# Mutating a minibinder against a bacterial cytoplasmic protein

The target is a bacterial cytoplasmic protein, or possibly one domain of it. Its binding site lies mainly on strands, with polar and charged residues among hydrophobic ones.

Target sequence: MHVIRKEPFDTAKTLYPNCADALDDTYKALKKTQATTPEELKAVFPSLDNFKYVDKWYVIDIGGNTLRLIAFIEFSGGKCFIKHIVTHSEYDTITAGYRSKKIKR

Starting binder, 84 residues: GKSKKQLIREIEELAKVASPEARQYLELLLELVEGVEGRTEDELDDARDFREFYEHRYRETGEEAYLKAAYLAADYYELVENMQ

A model of the two together, with the target as the first chain:
Amino acid sequence: MHVIRKEPFDTAKTLYPNCADALDDTYKALKKTQATTPEELKAVFPSLDNFKYVDKWYVIDIGGNTLRLIAFIEFSGGKCFIKHIVTHSEYDTITAGYRSKKIKR
Amino acid sequence: GKSKKQLIREIEELAKVASPEARQYLELLLELVEGVEGRTEDELDDARDFREFYEHRYRETGEEAYLKAAYLAADYYELVENMQ
Repeated sequence: MHVIRKEPFDTAKTLYPNCADALDDTYKALKKTQATTPEELKAVFPSLDNFKYVDKWYVIDIGGNTLRLIAFIEFSGGKCFIKHIVTHSEYDTITAGYRSKKIKR
Repeated sequence: GKSKKQLIREIEELAKVASPEARQYLELLLELVEGVEGRTEDELDDARDFREFYEHRYRETGEEAYLKAAYLAADYYELVENMQ
């Protein structure tokens, strides 16, 4: 897929050097995959799941459960937009924020 | 060519009148523009891909916001092309 942008991976490697290899592997696999559906992408990333509060957002675990990647994925155009690469605790804070936006209706 | 600040403002104004779907994609372009720091092959490829994506969505939906977004992505390409 076309991954937009590489910078979040480079930043995450600086912040979490123990995950550097896992971050590189994830970036390379995202760039290499020709997946056109969530099911095909889940074959590449078994941890792939929908991000509950925003349509077309997905979550992938990096380094086991150390980091979570949140991305917008448009399969028809083969594009992957990196939103967050965060720890599990940061993920809980971020999801609470998105849940609040959705519930404020 | 448009400045970064002018481009950000125009994307923001277009997002206000766009459908929820179009707004979501305009917010992605806005993030791209806000975060750009220099001219790279990846950045030029991203700008071109945004224009093509918006043109495709315009053909699929008929929503004018996508056509205007394609023009803004072209303006972004020009901005990046002229950076160091």

The binder's second and third helices face the target's Ile4, Phe72 and Phe81, along with loop residues such as Arg5, Asp55 and Lys56. All structures and outcomes here are computed, and none is confirmed by experiment. Each mutant is compared with its parent, the best design so far, and only improvements are carried forward.

## 1. E37K

Is E37K beneficial, detrimental or neutral?

Prediction: Neutral. In a binder loop, Glu37 sits near the like-charged target Glu7. Lysine turns that pairing into a salt bridge, but the pair seems to matter little, and the parent stays.

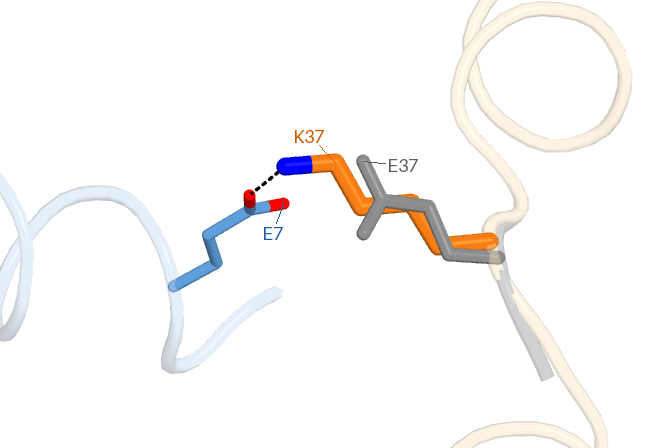
E37K beside target Glu7, with the old side chain gray, the new one orange and target residues blue. In every panel, a dashed line is a polar contact in that particular model; a bond that most other predictions lack is treated as absent in the text.

## 2. V36R

Does V36R cost us anything in binding?

Prediction: Yes, modelled binding weakens. The binder's loop residue Val36 only grazes target Arg5, yet the mutant cannot be placed reliably. Repulsion between the arginines is one possible cause.

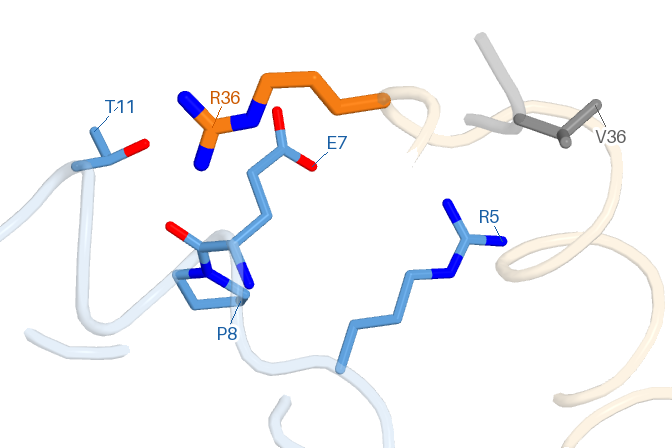
V36R laid onto the parent's pose, with target Arg5, Glu7, Pro8 and Thr11.

## 3. Y25K

How does Y25K look for binding?

Prediction: Poor; expected binding deteriorates. On binder helix 2, Tyr25 rests against target Phe72 and hydrogen-bonds to target Lys56 and Glu74. The mutant has no dependable pose, perhaps because lysine cannot replace both ring and hydroxyl.

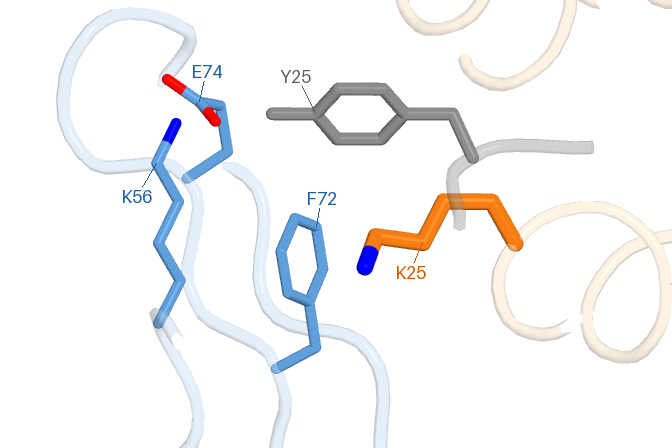
Y25K with target Lys56, Phe72 and Glu74.

## 4. F53M

Would you expect F53M to destabilise the complex?

Prediction: No, the complex is likely stabilised. Phe53 on binder helix 3 presses against target Glu74, which methionine only brushes. Elsewhere, binder Asp49 gains a salt bridge to target Lys79, and binder Glu37 is no longer near target Glu7. A flexible side chain may suit this charged spot better than a rigid ring. This mutant becomes the parent.

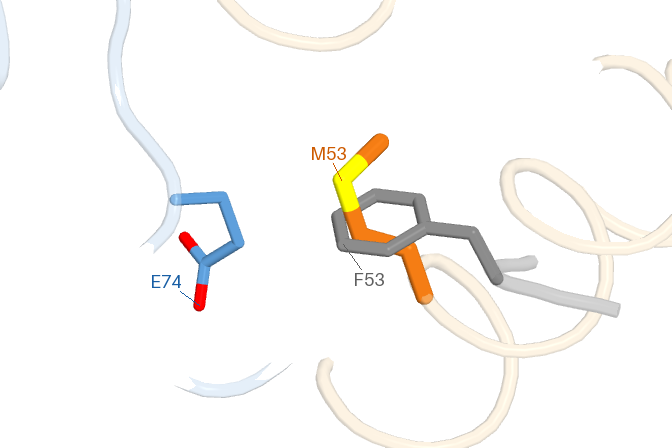
F53M with target Glu74.

## 5. Y25S

Does Y25S retain, exceed or fall short of the parent's binding?

Prediction: It falls far short in the model. Binder Tyr25 now lies against target Lys56 and Phe72 while hydrogen-bonding to target Glu74. Serine keeps a hydroxyl but probably lacks the reach and bulk, and no convincing complex emerges.

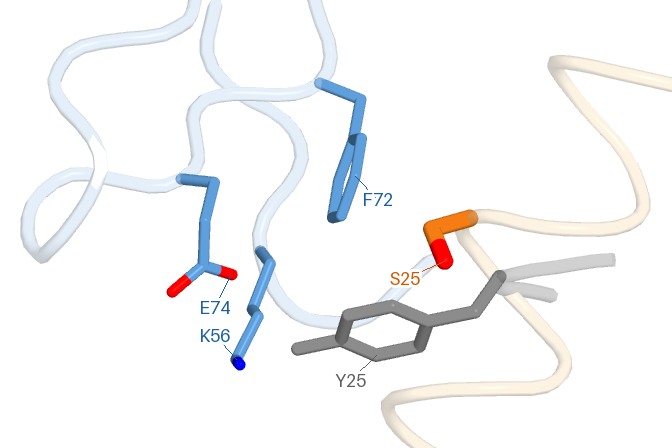
Y25S with target Lys56, Phe72 and Glu74.

## 6. Q24W

Which label fits Q24W: beneficial, detrimental or neutral?

Prediction: Strongly detrimental. Gln24 on binder helix 2 hydrogen-bonds to the backbone of target Asp55 and contacts target Phe72. Tryptophan leaves the binder's placement uncertain, plausibly because its large ring cannot fit as the amide does.

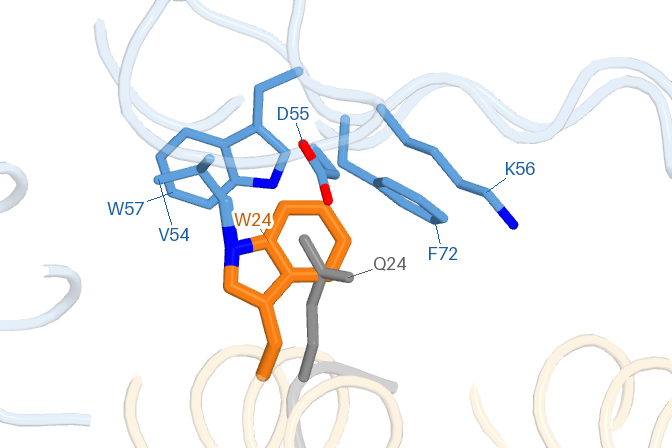
Q24W with target Val54, Asp55, Lys56, Trp57 and Phe72.

## 7. Y76F

Does Y76F cost any binding?

Prediction: No cost; computed binding holds. Neither ring at position 76, on binder helix 4, keeps lasting contact with the target, so the hydroxyl appears dispensable. The parent keeps tyrosine.

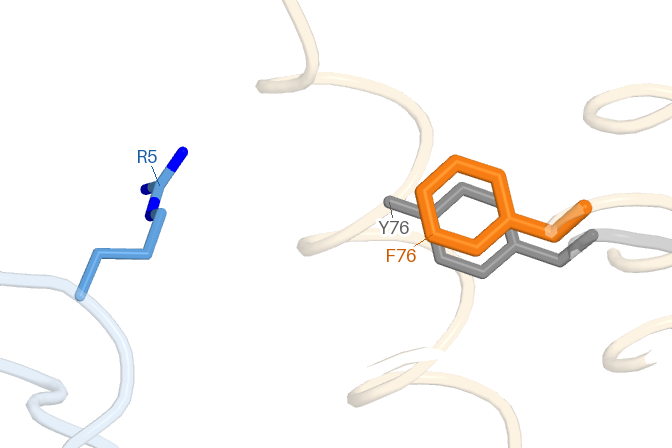
Y76F with target Arg5.

## 8. R23W and L32I

How do R23W and L32I together look for binding?

Prediction: Unremarkable, with modelled binding about unchanged. On binder helix 2, Trp23 skims target Arg105, whereas arginine has no regular partner. Binder Leu32 contacts target Ile4 and Phe81, while isoleucine leans on target Arg5. Among other shifts, binder Glu21 gains a salt bridge to target Lys56. The mutations' effects cannot be separated, and neither is kept.

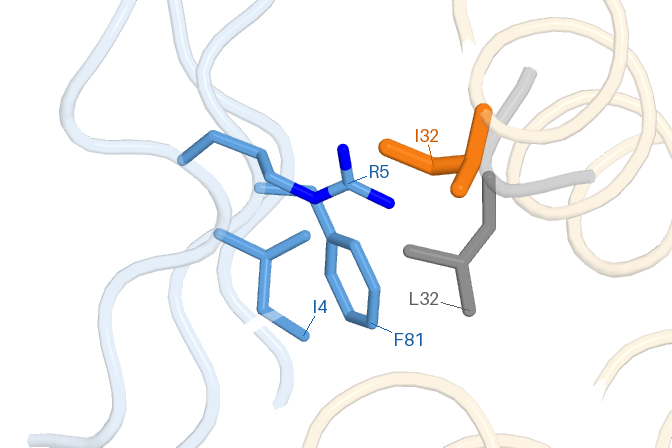
L32I with target Ile4, Arg5 and Phe81.

## 9. L32G

Would you expect L32G to destabilise the complex?

Prediction: No, stability likely stays about the same. Binder position 32 gives up its packing with target Ile4 and Phe81 for a backbone hydrogen bond to target Arg5. Binder Met53 also replaces binder Glu31 against Phe81. These gains may offset the missing side chain, but leucine stays.

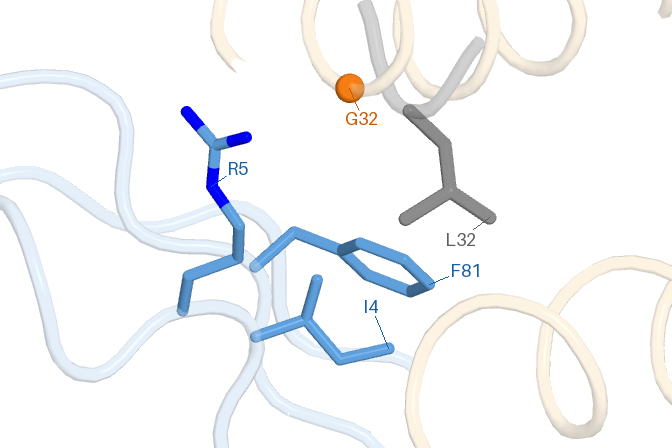
L32G with target Ile4, Arg5 and Phe81.

## 10. Y25N

Does Y25N match, exceed or fall short of the parent's binding?

Prediction: It is expected to fall short. The mutant finds no reliable pose. Asparagine can form hydrogen bonds, but is probably too small to cover target Lys56 and Phe72 and reach target Glu74 as tyrosine does.

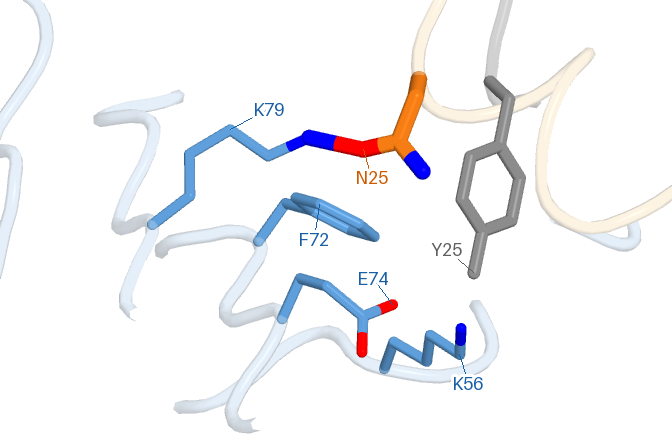
Y25N with target Lys56, Phe72, Glu74 and Lys79.

## 11. Q24R and F50Q

Is Q24R with F50Q beneficial, detrimental or neutral?

Prediction: Strongly detrimental. The binder loses both the amide that bonds to target Asp55 and the helix 3 ring that meets target Phe81, and its position becomes uncertain. Either loss, or both, could be responsible.

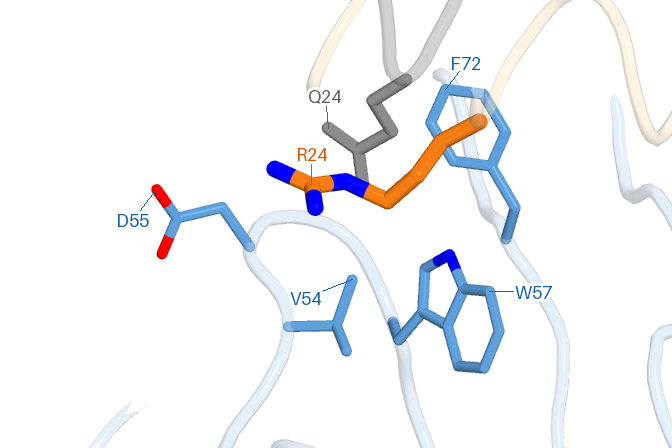
Q24R with target Val54, Asp55, Trp57 and Phe72.

## 12. Q24V

Does Q24V cost us anything in binding?

Prediction: Yes, computed binding drops. Valine still touches target Phe72 but cannot make glutamine's hydrogen bond to the backbone of target Asp55. This suggests that packing alone is not enough here.

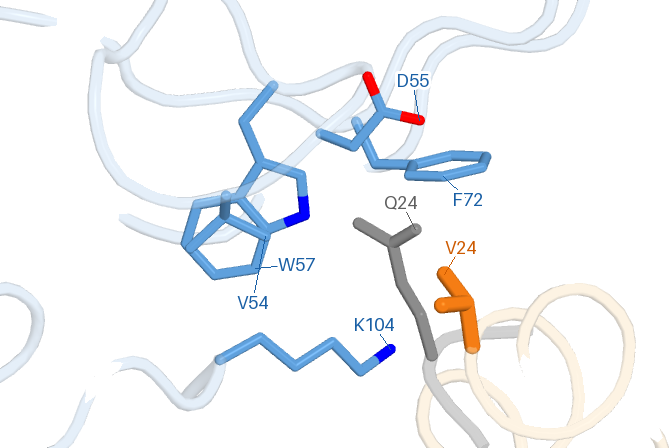
Q24V with target Val54, Asp55, Trp57, Phe72 and Lys104.

## 13. Y25K

How does Y25K look now that the parent carries F53M?

Prediction: Poor again; modelled binding deteriorates. Tyrosine's packing and its bond to target Glu74 give way to a positive charge beside target Lys56, which probably repels it. Binder Gln24 also loses its bond to target Asp55, and binder Asp46 its contact with target Ile4.

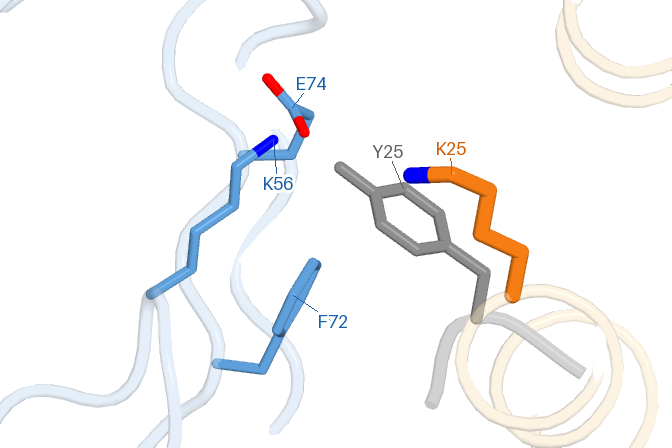
Y25K with target Lys56, Phe72 and Glu74.

## 14. Q24K

Would you expect Q24K to destabilise the complex?

Prediction: Yes, the complex is likely destabilised. Lysine forms a salt bridge with target Asp55 and lies against target Arg105, while binder Glu21 pairs with target Lys56. These additions apparently cannot repay the loss of glutamine's hydrogen bond to the target backbone and its contact with target Phe72.

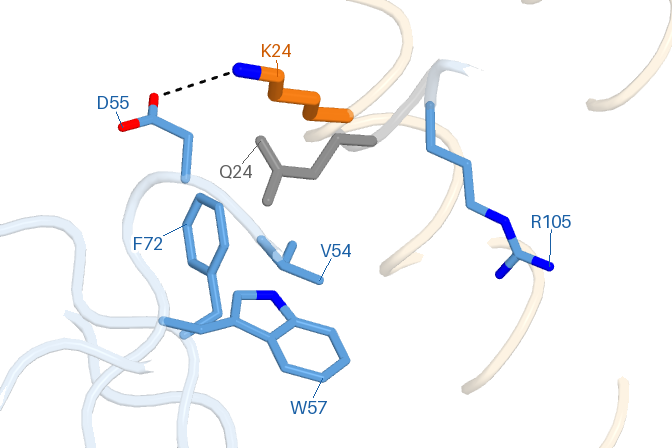
Q24K with target Val54, Asp55, Trp57, Phe72 and Arg105.

## 15. D49A

Does D49A retain, exceed or fall short of the parent's binding?

Prediction: It far exceeds it in the model. Asp49 on binder helix 3 touches target Lys79 and forms a salt bridge with it. Alanine surrenders the charge but nestles against target His2, Ile4 and Lys79. The binder's Glu21, Met53 and His56 also gain contacts with target Lys56, Lys79 and Ser76, respectively. A small nonpolar side chain may let the helix settle more snugly on the strands. This mutant becomes the parent.

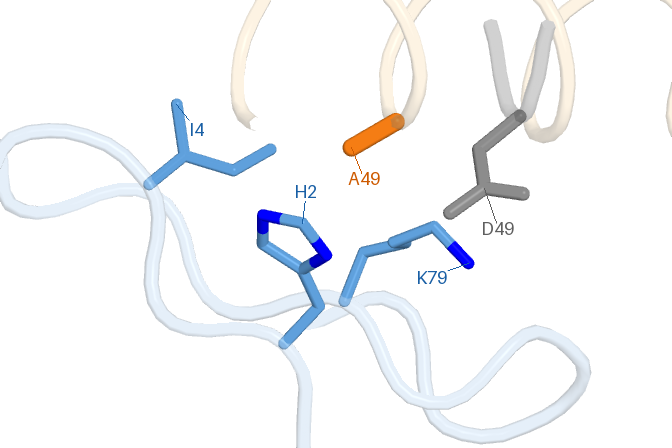
D49A with target His2, Ile4 and Lys79.

## 16. L28F

Which label fits L28F: beneficial, detrimental or neutral?

Prediction: Strongly detrimental. Leu28 on binder helix 2 sits against target Phe72 and Phe81. Phenylalanine keeps both and adds target Trp57 and Lys83, while target Arg5 switches its salt bridge from binder Glu31 to binder Glu43. The contacts do not readily explain the drop, though the larger ring may crowd the interface.

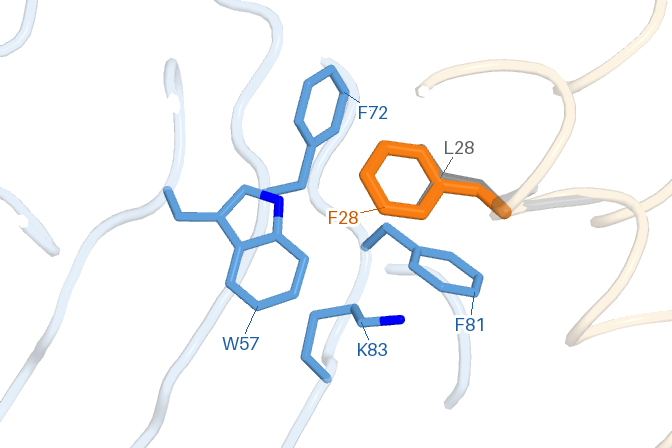
L28F with target Trp57, Phe72, Phe81 and Lys83.

## 17. F50M and E60K

Do F50M and E60K together cost any binding?

Prediction: No, the mutant gains greatly in computed binding. On binder helix 3, Met50 keeps phenylalanine's contacts with target Ile4 and Phe81, and binder Leu32 now packs against both. Binder Lys60 just reaches target Ser76, whereas glutamate has no steady partner. Binder Asp45 gains a hydrogen bond to target His2, while binder Tyr25 loses one to target Lys56. Methionine may ease neighbouring packing, but neither mutation is tested alone, so neither can take the credit. Both are kept.

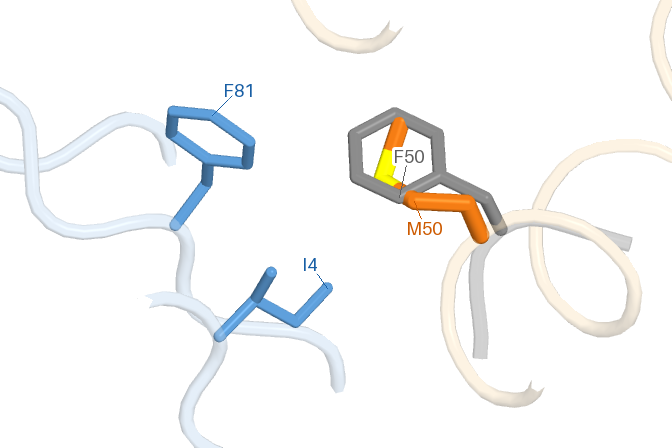
F50M with target Ile4 and Phe81.

## What this target wants from a binder

The best design combines D49A, F50M, F53M and E60K. It ranks far above the start, and its interface is predicted with confidence.

Final sequence: GKSKKQLIREIEELAKVASPEARQYLELLLELVEGVEGRTEDELDDARAMREMYEHRYRKTGEEAYLKAAYLAADYYELVENMQ

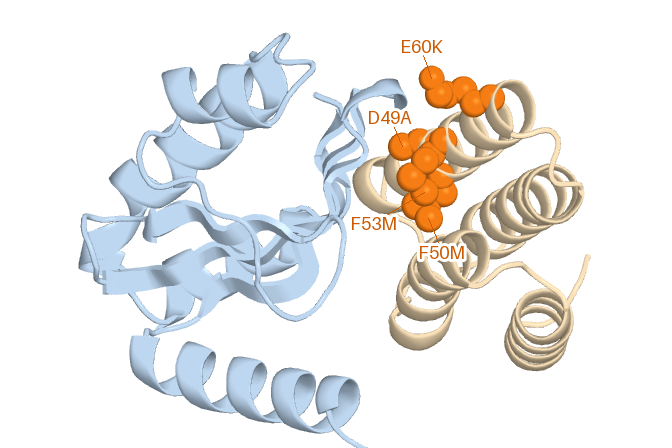
The final complex, with the target pale blue, the binder pale orange and side chains that differ from the start as orange spheres.

On binder helix 2, the predictions favor Gln24 for bonding to the backbone of target Asp55, Tyr25 for pairing a ring against target Phe72 with a hydroxyl toward target Glu74, and Leu28 for fitting against target Phe72 and Phe81. Every mutant that alters these positions fares worse.

On binder helix 3, they favor a small alanine at 49, facing target His2, Ile4 and Lys79, and a flexible methionine at 53. Met50 and Lys60 are supported only as a pair. Around this core, the binder's Glu21, Glu31 and Glu52 meet positive target residues, and its Arg57 pairs with target Glu74.

The predictions argue against an aromatic ring at binder position 28, lysine or a short polar residue at 25, and arginine at 36. They also caution against adding salt bridges for their own sake: at this site, fit and well-placed hydrogen bonds appear to count for more.